Designing a minibinder against the delta subunit of rod phosphodiesterase

The binder covers an exposed β-strand edge and the neighbouring loop on its target, the delta subunit of retinal rod rhodopsin-sensitive cGMP 3',5'-cyclic phosphodiesterase. This surface offers open backbone groups alongside aromatic and aliphatic side chains. All structures and changes in binding described here are computed, and none has been checked by measurement.

Target: MSIRGWRRLAILIGYRRWRYSCFHINRFNPFVPIYQRRIGRTAMSSKEDRAKEILKGFKLNWMNLRDAETGKVLWQGTEDLSLPGVEHEARVPKKILKCKAVSRELNFSSSEQMEKFRLEQKVFFKGQCLEEWFFEFGFVIPNSTNTWQSLIEAAPESQMMPANVLTGNVVIETKFYDDDLLVSTSKVRLFYV

Starting binder, 63 residues: MRSSDLILQLTEFEDENGKIHLRMRRIIDGELKIQEFVGTKEEAEKAKEEAEKYMLRILRKYR

Predicted structure:
Amino acid sequence: MSIRGWRRLAILIGYRRWRYSCFHINRFNPFVPIYQRRIGRTAMSSKEDRAKEILKGFKLNWMNLRDAETGKVLWQGTEDLSLPGVEHEARVPKKILKCKAVSRELNFSSSEQMEKFRLEQKVFFKGQCLEEWFFEFGFVIPNSTNTWQSLIEAAPESQMMPANVLTGNVVIETKFYDDDLLVSTSKVRLFYV
Amino acid sequence: MRSSDLILQLTEFEDENGKIHLRMRRIIDGELKIQEFVGTKEEAEKAKEEAEKYMLRILRKYR
Repeated sequence: MSIRGWRRLAILIGYRRWRYSCFHINRFNPFVPIYQRRIGRTAMSSKEDRAKEILKGFKLNWMNLRDAETGKVLWQGTEDLSLPGVEHEARVPKKILKCKAVSRELNFSSSEQMEKFRLEQKVFFKGQCLEEWFFEFGFVIPNSTNTWQSLIEAAPESQMMPANVLTGNVVIETKFYDDDLLVSTSKVRLFYV
Repeated sequence: MRSSDLILQLTEFEDENGKIHLRMRRIIDGELKIQEFVGTKEEAEKAKEEAEKYMLRILRKYR
């Protein structure tokens, strides 16, 4: 990438709107680099205490699964599937296995700031890990409500197991991290109905 | 949507109750991420400072 490049970055500065094509350079850049001092942290917590604080302030409000090609919502849940300590269940329509890709929309609230919110997910079939997925949200503003849309692509149709083989035998394990700090582990068993 | 485009947007408005709304919208490697904050003016200024700091880190990473 050339440093002389004319790159289009859509950055909105100020109170309403306005975007400029490309990096408009004048003598004054109103988007001042901010070397921010540490915000409001005067007490040190152990990693375990920090993980508990993040988990306590975290709530998964809802999740949608959409066919990525049509935009049709195929499944919606409002149960907090991120809670540890139980095996959650989700009943999804078996036609989801026909989608070439699924758009996953997560809505969550967090009282705590996170520097690098991310998920590591393992897909187990009858106890064998078949896939592992990695998703990174990034920075989370404290006391925010957030929407995160991710694309999940299906294996080629010739490699898909049928719904009657999968149902009740698929468990998704999710490890929720802030950077390298493990906050929680949750499990969801899938039924294809 | 699959895109190498980078979109970073921060908008702010005050509602009829005097609360400040911040919305940071970003598209990075095809993933849409929207953060919404509602708070007092003082809380919003702090949140805005952190959001701007984060946006600068993203810009440096993609230069």

In the starting model, the binder's third strand pairs with the target through backbone hydrogen bonds, from binder L32, I34 and E36 to target Q149, T147 and T145 respectively. The binder's helix lies against target F139. Each step makes one mutation in the parent, the best design so far, and is compared with it.

1. Binder K33, on the third strand, lies against target F137 and W148 and hydrogen-bonds to the backbone of target E136 and F137. What does K33→N do? Predicted binding is reduced, and the parent stays. The variant cannot be placed on the target with confidence. Asparagine is probably too short to run along the aromatic rings and still reach the backbone beyond.

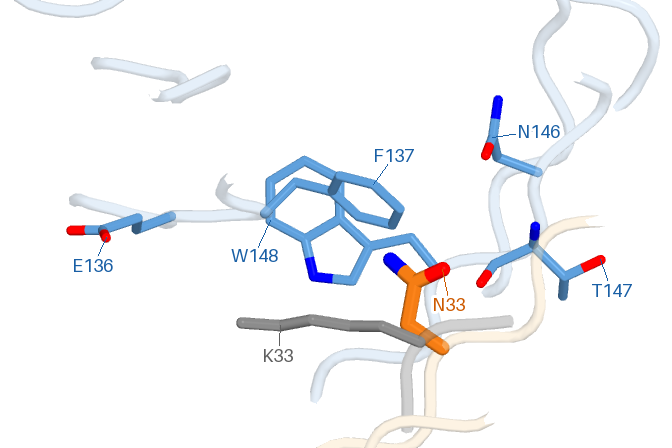
K33→N laid onto the parent's pose, with the old side chain gray, the new one orange and target residues including E136, F137 and W148 blue. Only one of the repeated predictions is pictured each time, with dashes for its possible hydrogen bonds; the description keeps to bonds found in a majority of the models.

2. L59, in the binder's helix, has no lasting contact with the target. Does L59→F make a difference? The variant ranks level with the parent and is set aside. The binder sits differently, but the ring finds no steady partner either.

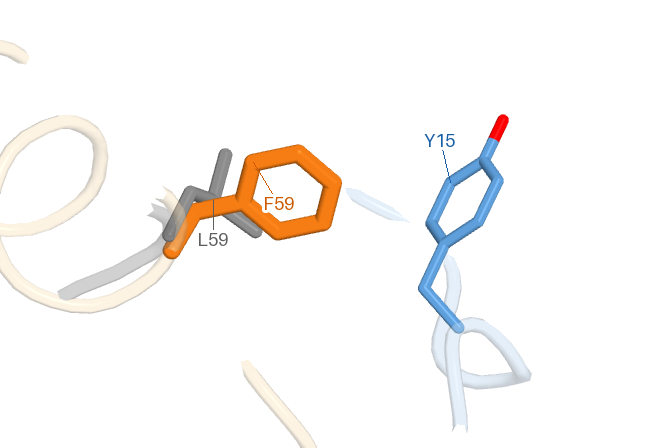
L59→F near target Y15, with the old binder laid onto the new pose.

3. On the binder's first strand, Q9 only grazes target R19. How does Q9→N fare? Predicted binding is essentially unchanged, so the parent remains. In an altered pose, the shorter amide brushes target L9 instead, and neither fleeting contact seems to count for much.

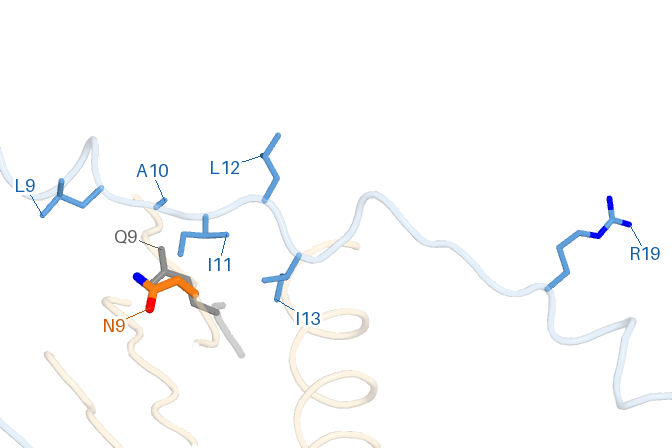
Q9→N with target L9, I13 and R19 among the residues shown.

4. Binder E49 is a helix residue without a regular partner on the target. What follows from E49→V? It is expected neither to help nor to hurt, and is not kept. The pose moves, but valine also stays clear of the target, which likely makes the lost charge unimportant.

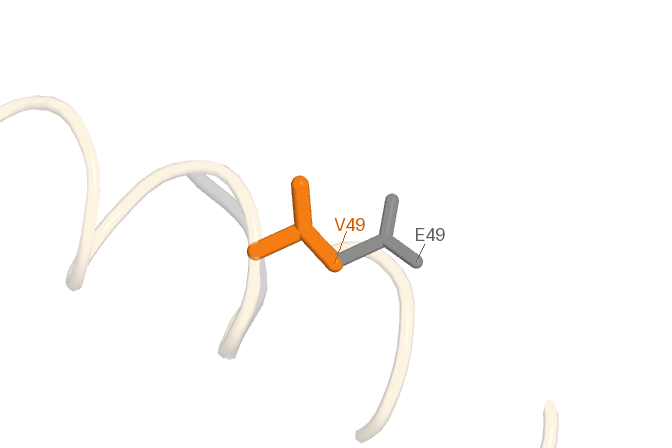
E49→V, with the old binder laid onto the new pose and no target residue close enough to draw.

5. L6, in a loop near the binder's N-terminus, makes no consistent target contact. What about L6→F? The ranking is about the same, and the parent stands. As the binder repositions, the ring skims target L12 and binder T11 meets target W6, apparently to little benefit.

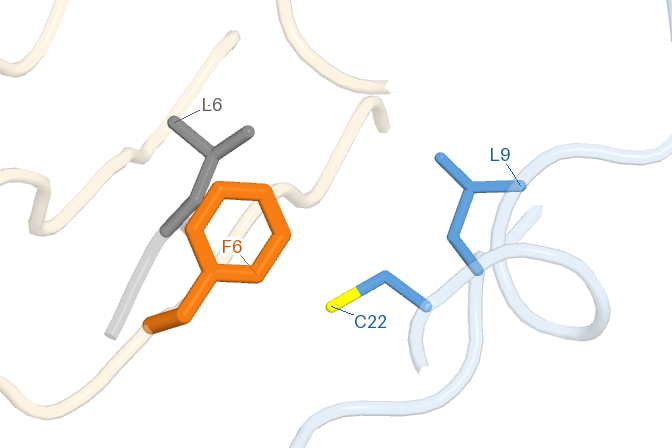
L6→F with target L9 and C22.

6. At the end of the binder's helix, Y62 lightly touches target M1. What is the effect of removing its hydroxyl with Y62→F? Predicted binding holds about steady, and the mutation is dropped. The light contact disappears, while the changed pose brings binder E31 against target W148. The hydroxyl appears dispensable.

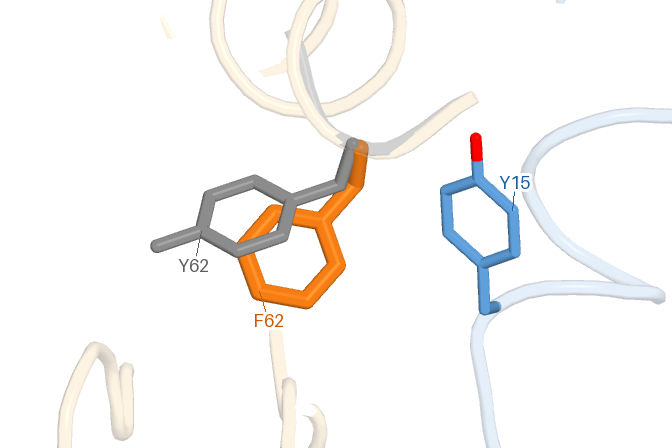
Y62→F near target Y15, with the old binder laid onto the new pose.

7. From the binder's helix, E50 rests against target F139. How does E50→L compare? It ranks higher and becomes the parent. Leucine contacts both F139 and P142 of the target, and a hydrocarbon side chain probably suits this nonpolar loop better than a carboxylate. The gain comes despite a shift that costs binder R26 its hydrogen bond to the target F139 backbone and binder F37 its contact with target I141.

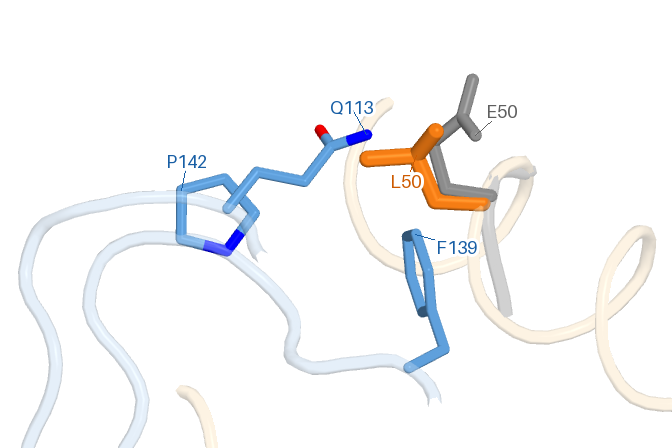
E50→L with target Q113, F139 and P142, the old binder laid onto the new pose.

8. M24, on the binder's second strand, just reaches target I141. What happens with M24→K? The mutation is expected to hurt and is discarded. Lysine makes no steady target contact. In the rearranged complex, binder Q35 trades target F137 for V140 and S144, and binder R57 forms a salt bridge with target E115. These changes do not clearly explain the loss; a charge may be unwelcome where methionine could pack within the binder.

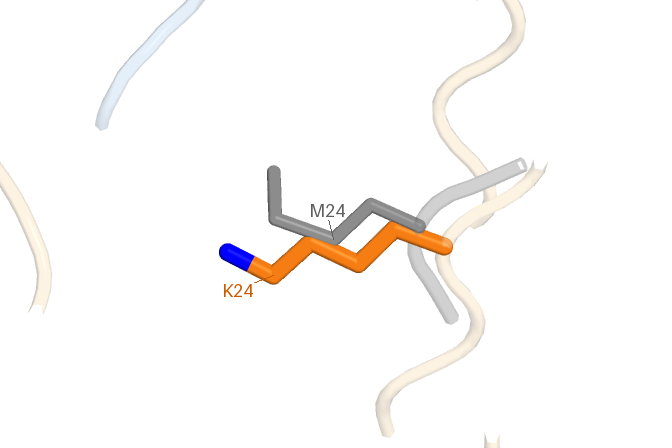
M24→K, with the old binder laid onto the new pose and no target residue near enough to show.

9. Binder K33 spans target F137 and W148 and bonds to the target backbone at E136 and F137. What does K33→P bring? Predicted binding is sharply reduced, and lysine stays. No reliable placement emerges for the variant. Proline lacks lysine's reach, as asparagine does, and its ring and missing backbone NH probably also distort the pairing strand.

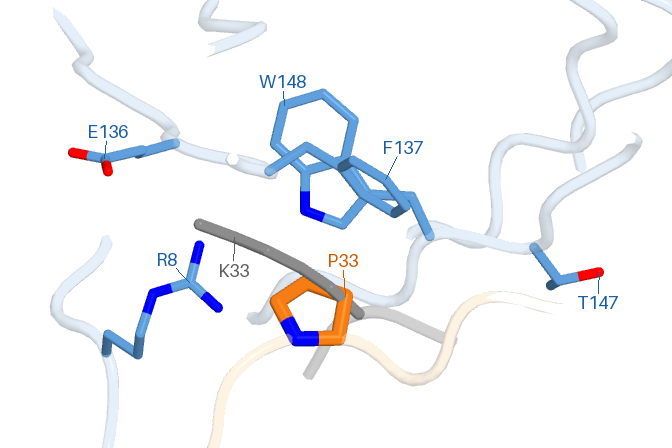
K33→P with target E136, F137, T147 and W148 among the residues shown.

10. On the binder's third strand, L32 pairs with target Q149 through the backbone alone. Does the isomer swap L32→I matter? Predicted binding is improved, and the mutation is carried forward. In an adjusted pose, isoleucine keeps the backbone bond and adds side-chain contact with target Q149, though that small addition need not be the cause of the gain.

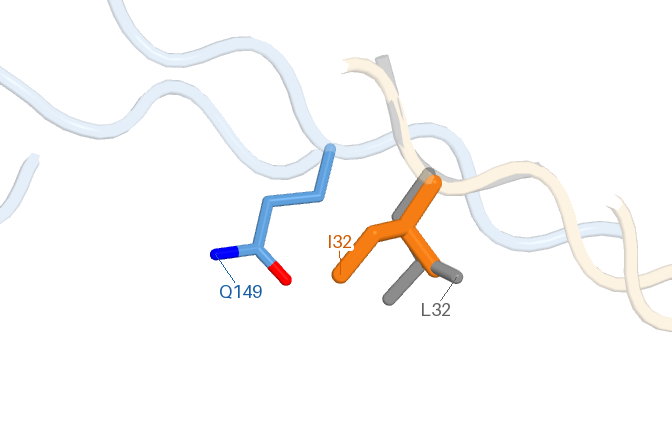
L32→I with target Q149.

11. Binder F37, at the far end of the same strand, lies against target N143. What comes of F37→Y? It ranks alongside the parent, which is retained. Tyrosine touches target I141 as well as N143, but the binder moves and its K33 loses the hydrogen bond to the target F137 backbone. The two changes may offset each other.

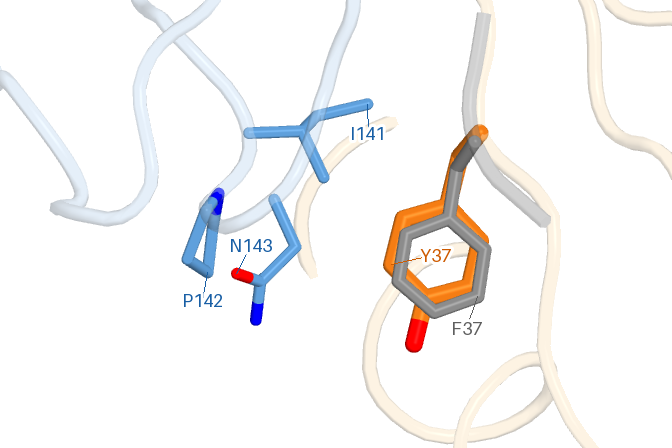
F37→Y with target I141, P142 and N143.

12. In the middle of that strand, binder Q35 contacts target F137, I141 and N146 and hydrogen-bonds to the backbone of target F139 and I141. How does Q35→I do? It ranks far lower and is rejected. Isoleucine retains only the contact with target I141, and in the displaced pose binder R26 loses its bond to the target F137 backbone. Nonpolar as the loop's side chains are, its backbone seems to need the hydrogen bonds that glutamine's amide supplies.

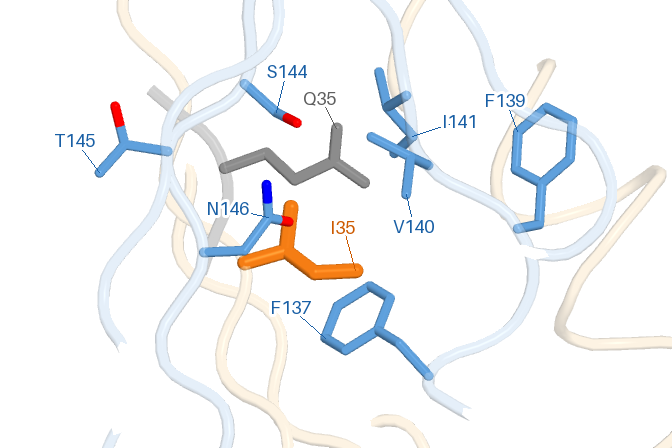
Q35→I with target F137, F139, I141 and N146 among the residues shown.

13. Y54, in the binder's helix, sits against target F139. What results from Y54→W? The mutation is expected to hurt badly, so tyrosine remains. Tryptophan still meets target F139, so the contacts alone do not account for the drop. The pose changes, perhaps because the bulkier ring fits poorly between helix and loop.

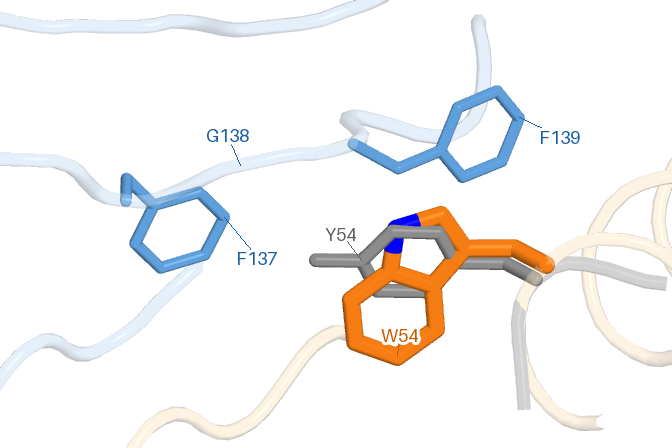
Y54→W with target F137, G138 and F139.

14. Binder I32 touches target Q149 with its side chain and bonds to it through the backbone. Where does I32→K land? Predicted binding is little changed, and isoleucine is kept. The binder resettles with the backbone bond intact and the side-chain contact gone. That contact therefore looks inessential, leaving isoleucine's advantage over leucine unexplained.

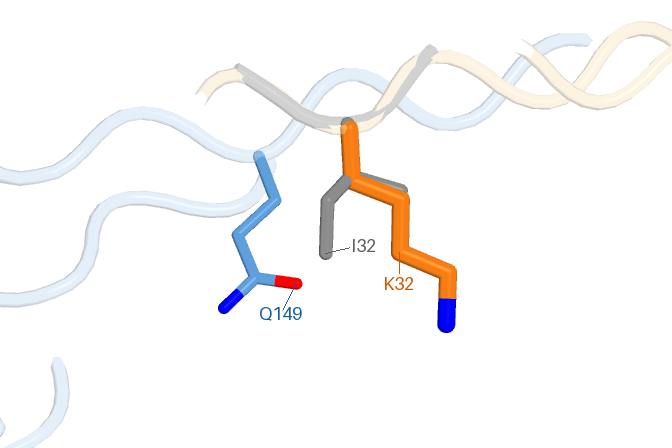
I32→K with target Q149, the old binder laid onto the new pose.

15. R57, in the binder's helix, has only a glancing contact with target E115. What does R57→Y change? The variant ranks higher and takes over as parent. The pose shifts, yet tyrosine has no dependable target contact in this model, so the contacts offer no explanation.

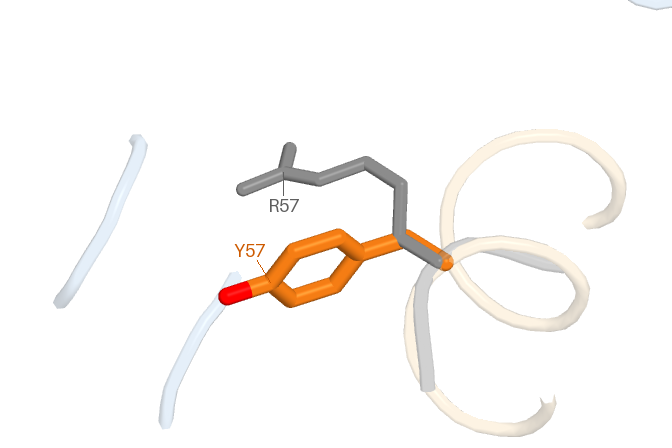
R57→Y, with the old binder laid onto the new pose and no target residue within drawing range.

16. The small helix residue A51 of the binder scarcely reaches target I141. How does A51→L turn out? It is expected to help and joins the parent. Leucine presses against target I141, probably filling space that alanine leaves empty. As the binder adjusts, its F37 regains target I141, its Q35 exchanges target F137 for V140 and S144, and its L50 lets go of target P142.

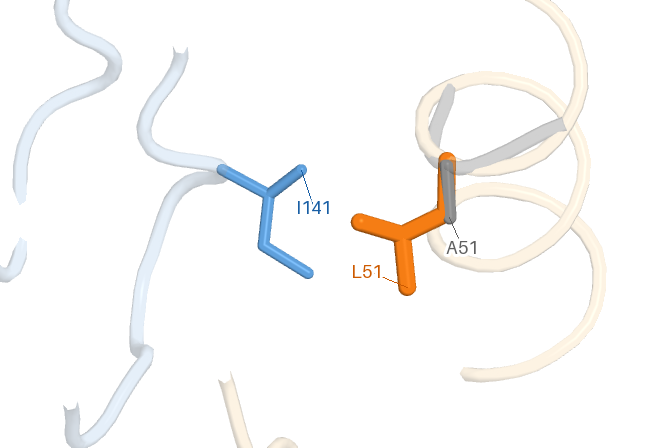
A51→L with target I141, the old binder laid onto the new pose.

17. R2, in the binder's N-terminal loop, forms no persistent contact with the target. Does R2→N have an effect? The ranking barely moves, and the parent is unchanged. The pose varies, but asparagine likewise finds no partner, suggesting that this position contributes little.

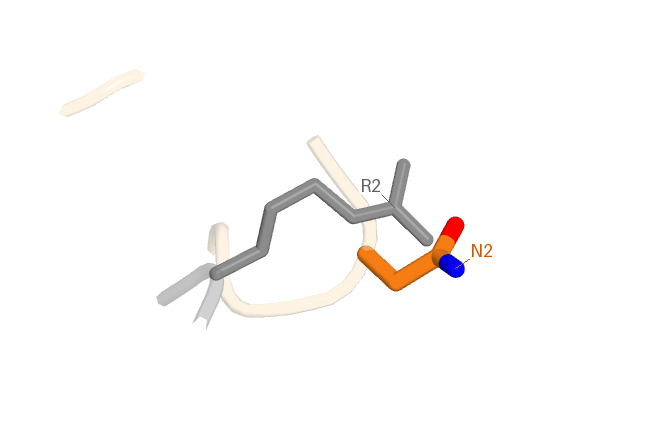
R2→N, with the old binder laid onto the new pose and no target residue nearby to draw.

The best design comes from step 16 and carries L32→I, E50→L, A51→L and R57→Y. It ranks far higher than the starting binder, and its interface is predicted with confidence.

Final binder: MRSSDLILQLTEFEDENGKIHLRMRRIIDGEIKIQEFVGTKEEAEKAKELLEKYMLYILRKYR

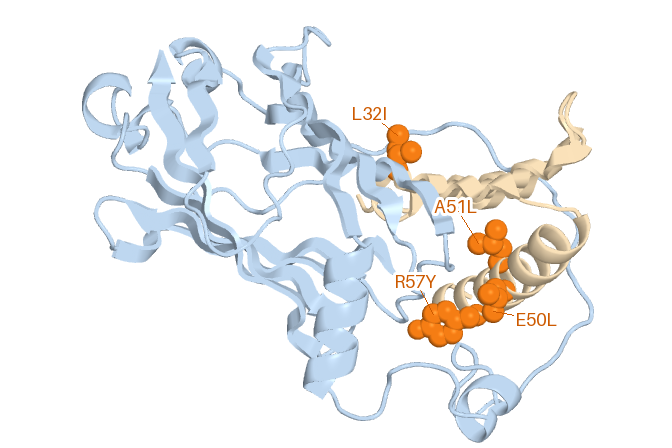
The whole final complex, with the target pale blue, the binder pale orange and the side chains that differ from the start as orange spheres.

Against this target, the predictions favor a strand that pairs through binder positions 32, 34 and 36 with target Q149, T147 and T145. Isoleucine or lysine serves at 32. The strand's key side chains are a long lysine at 33, lying over target F137 and W148, and a glutamine at 35, bonding to the backbone of target F139 and I141. Either phenylalanine or tyrosine suits 37. Binder R26 and E31 add hydrogen bonds to the target's F137 backbone and S150, though neither is varied here.

On the helix, the predictions favor leucines at 50 and 51 to cover target F139 and I141, and tyrosines at 54 and 57. In the final model both tyrosines touch target F31, while binder Y54 also lies against target F139 and bonds to its backbone. They argue against asparagine or proline at 33, isoleucine at 35, tryptophan at 54 and lysine at 24, and show little to gain from the substitutions tried at peripheral binder positions 2, 6, 9, 49, 59 and 62.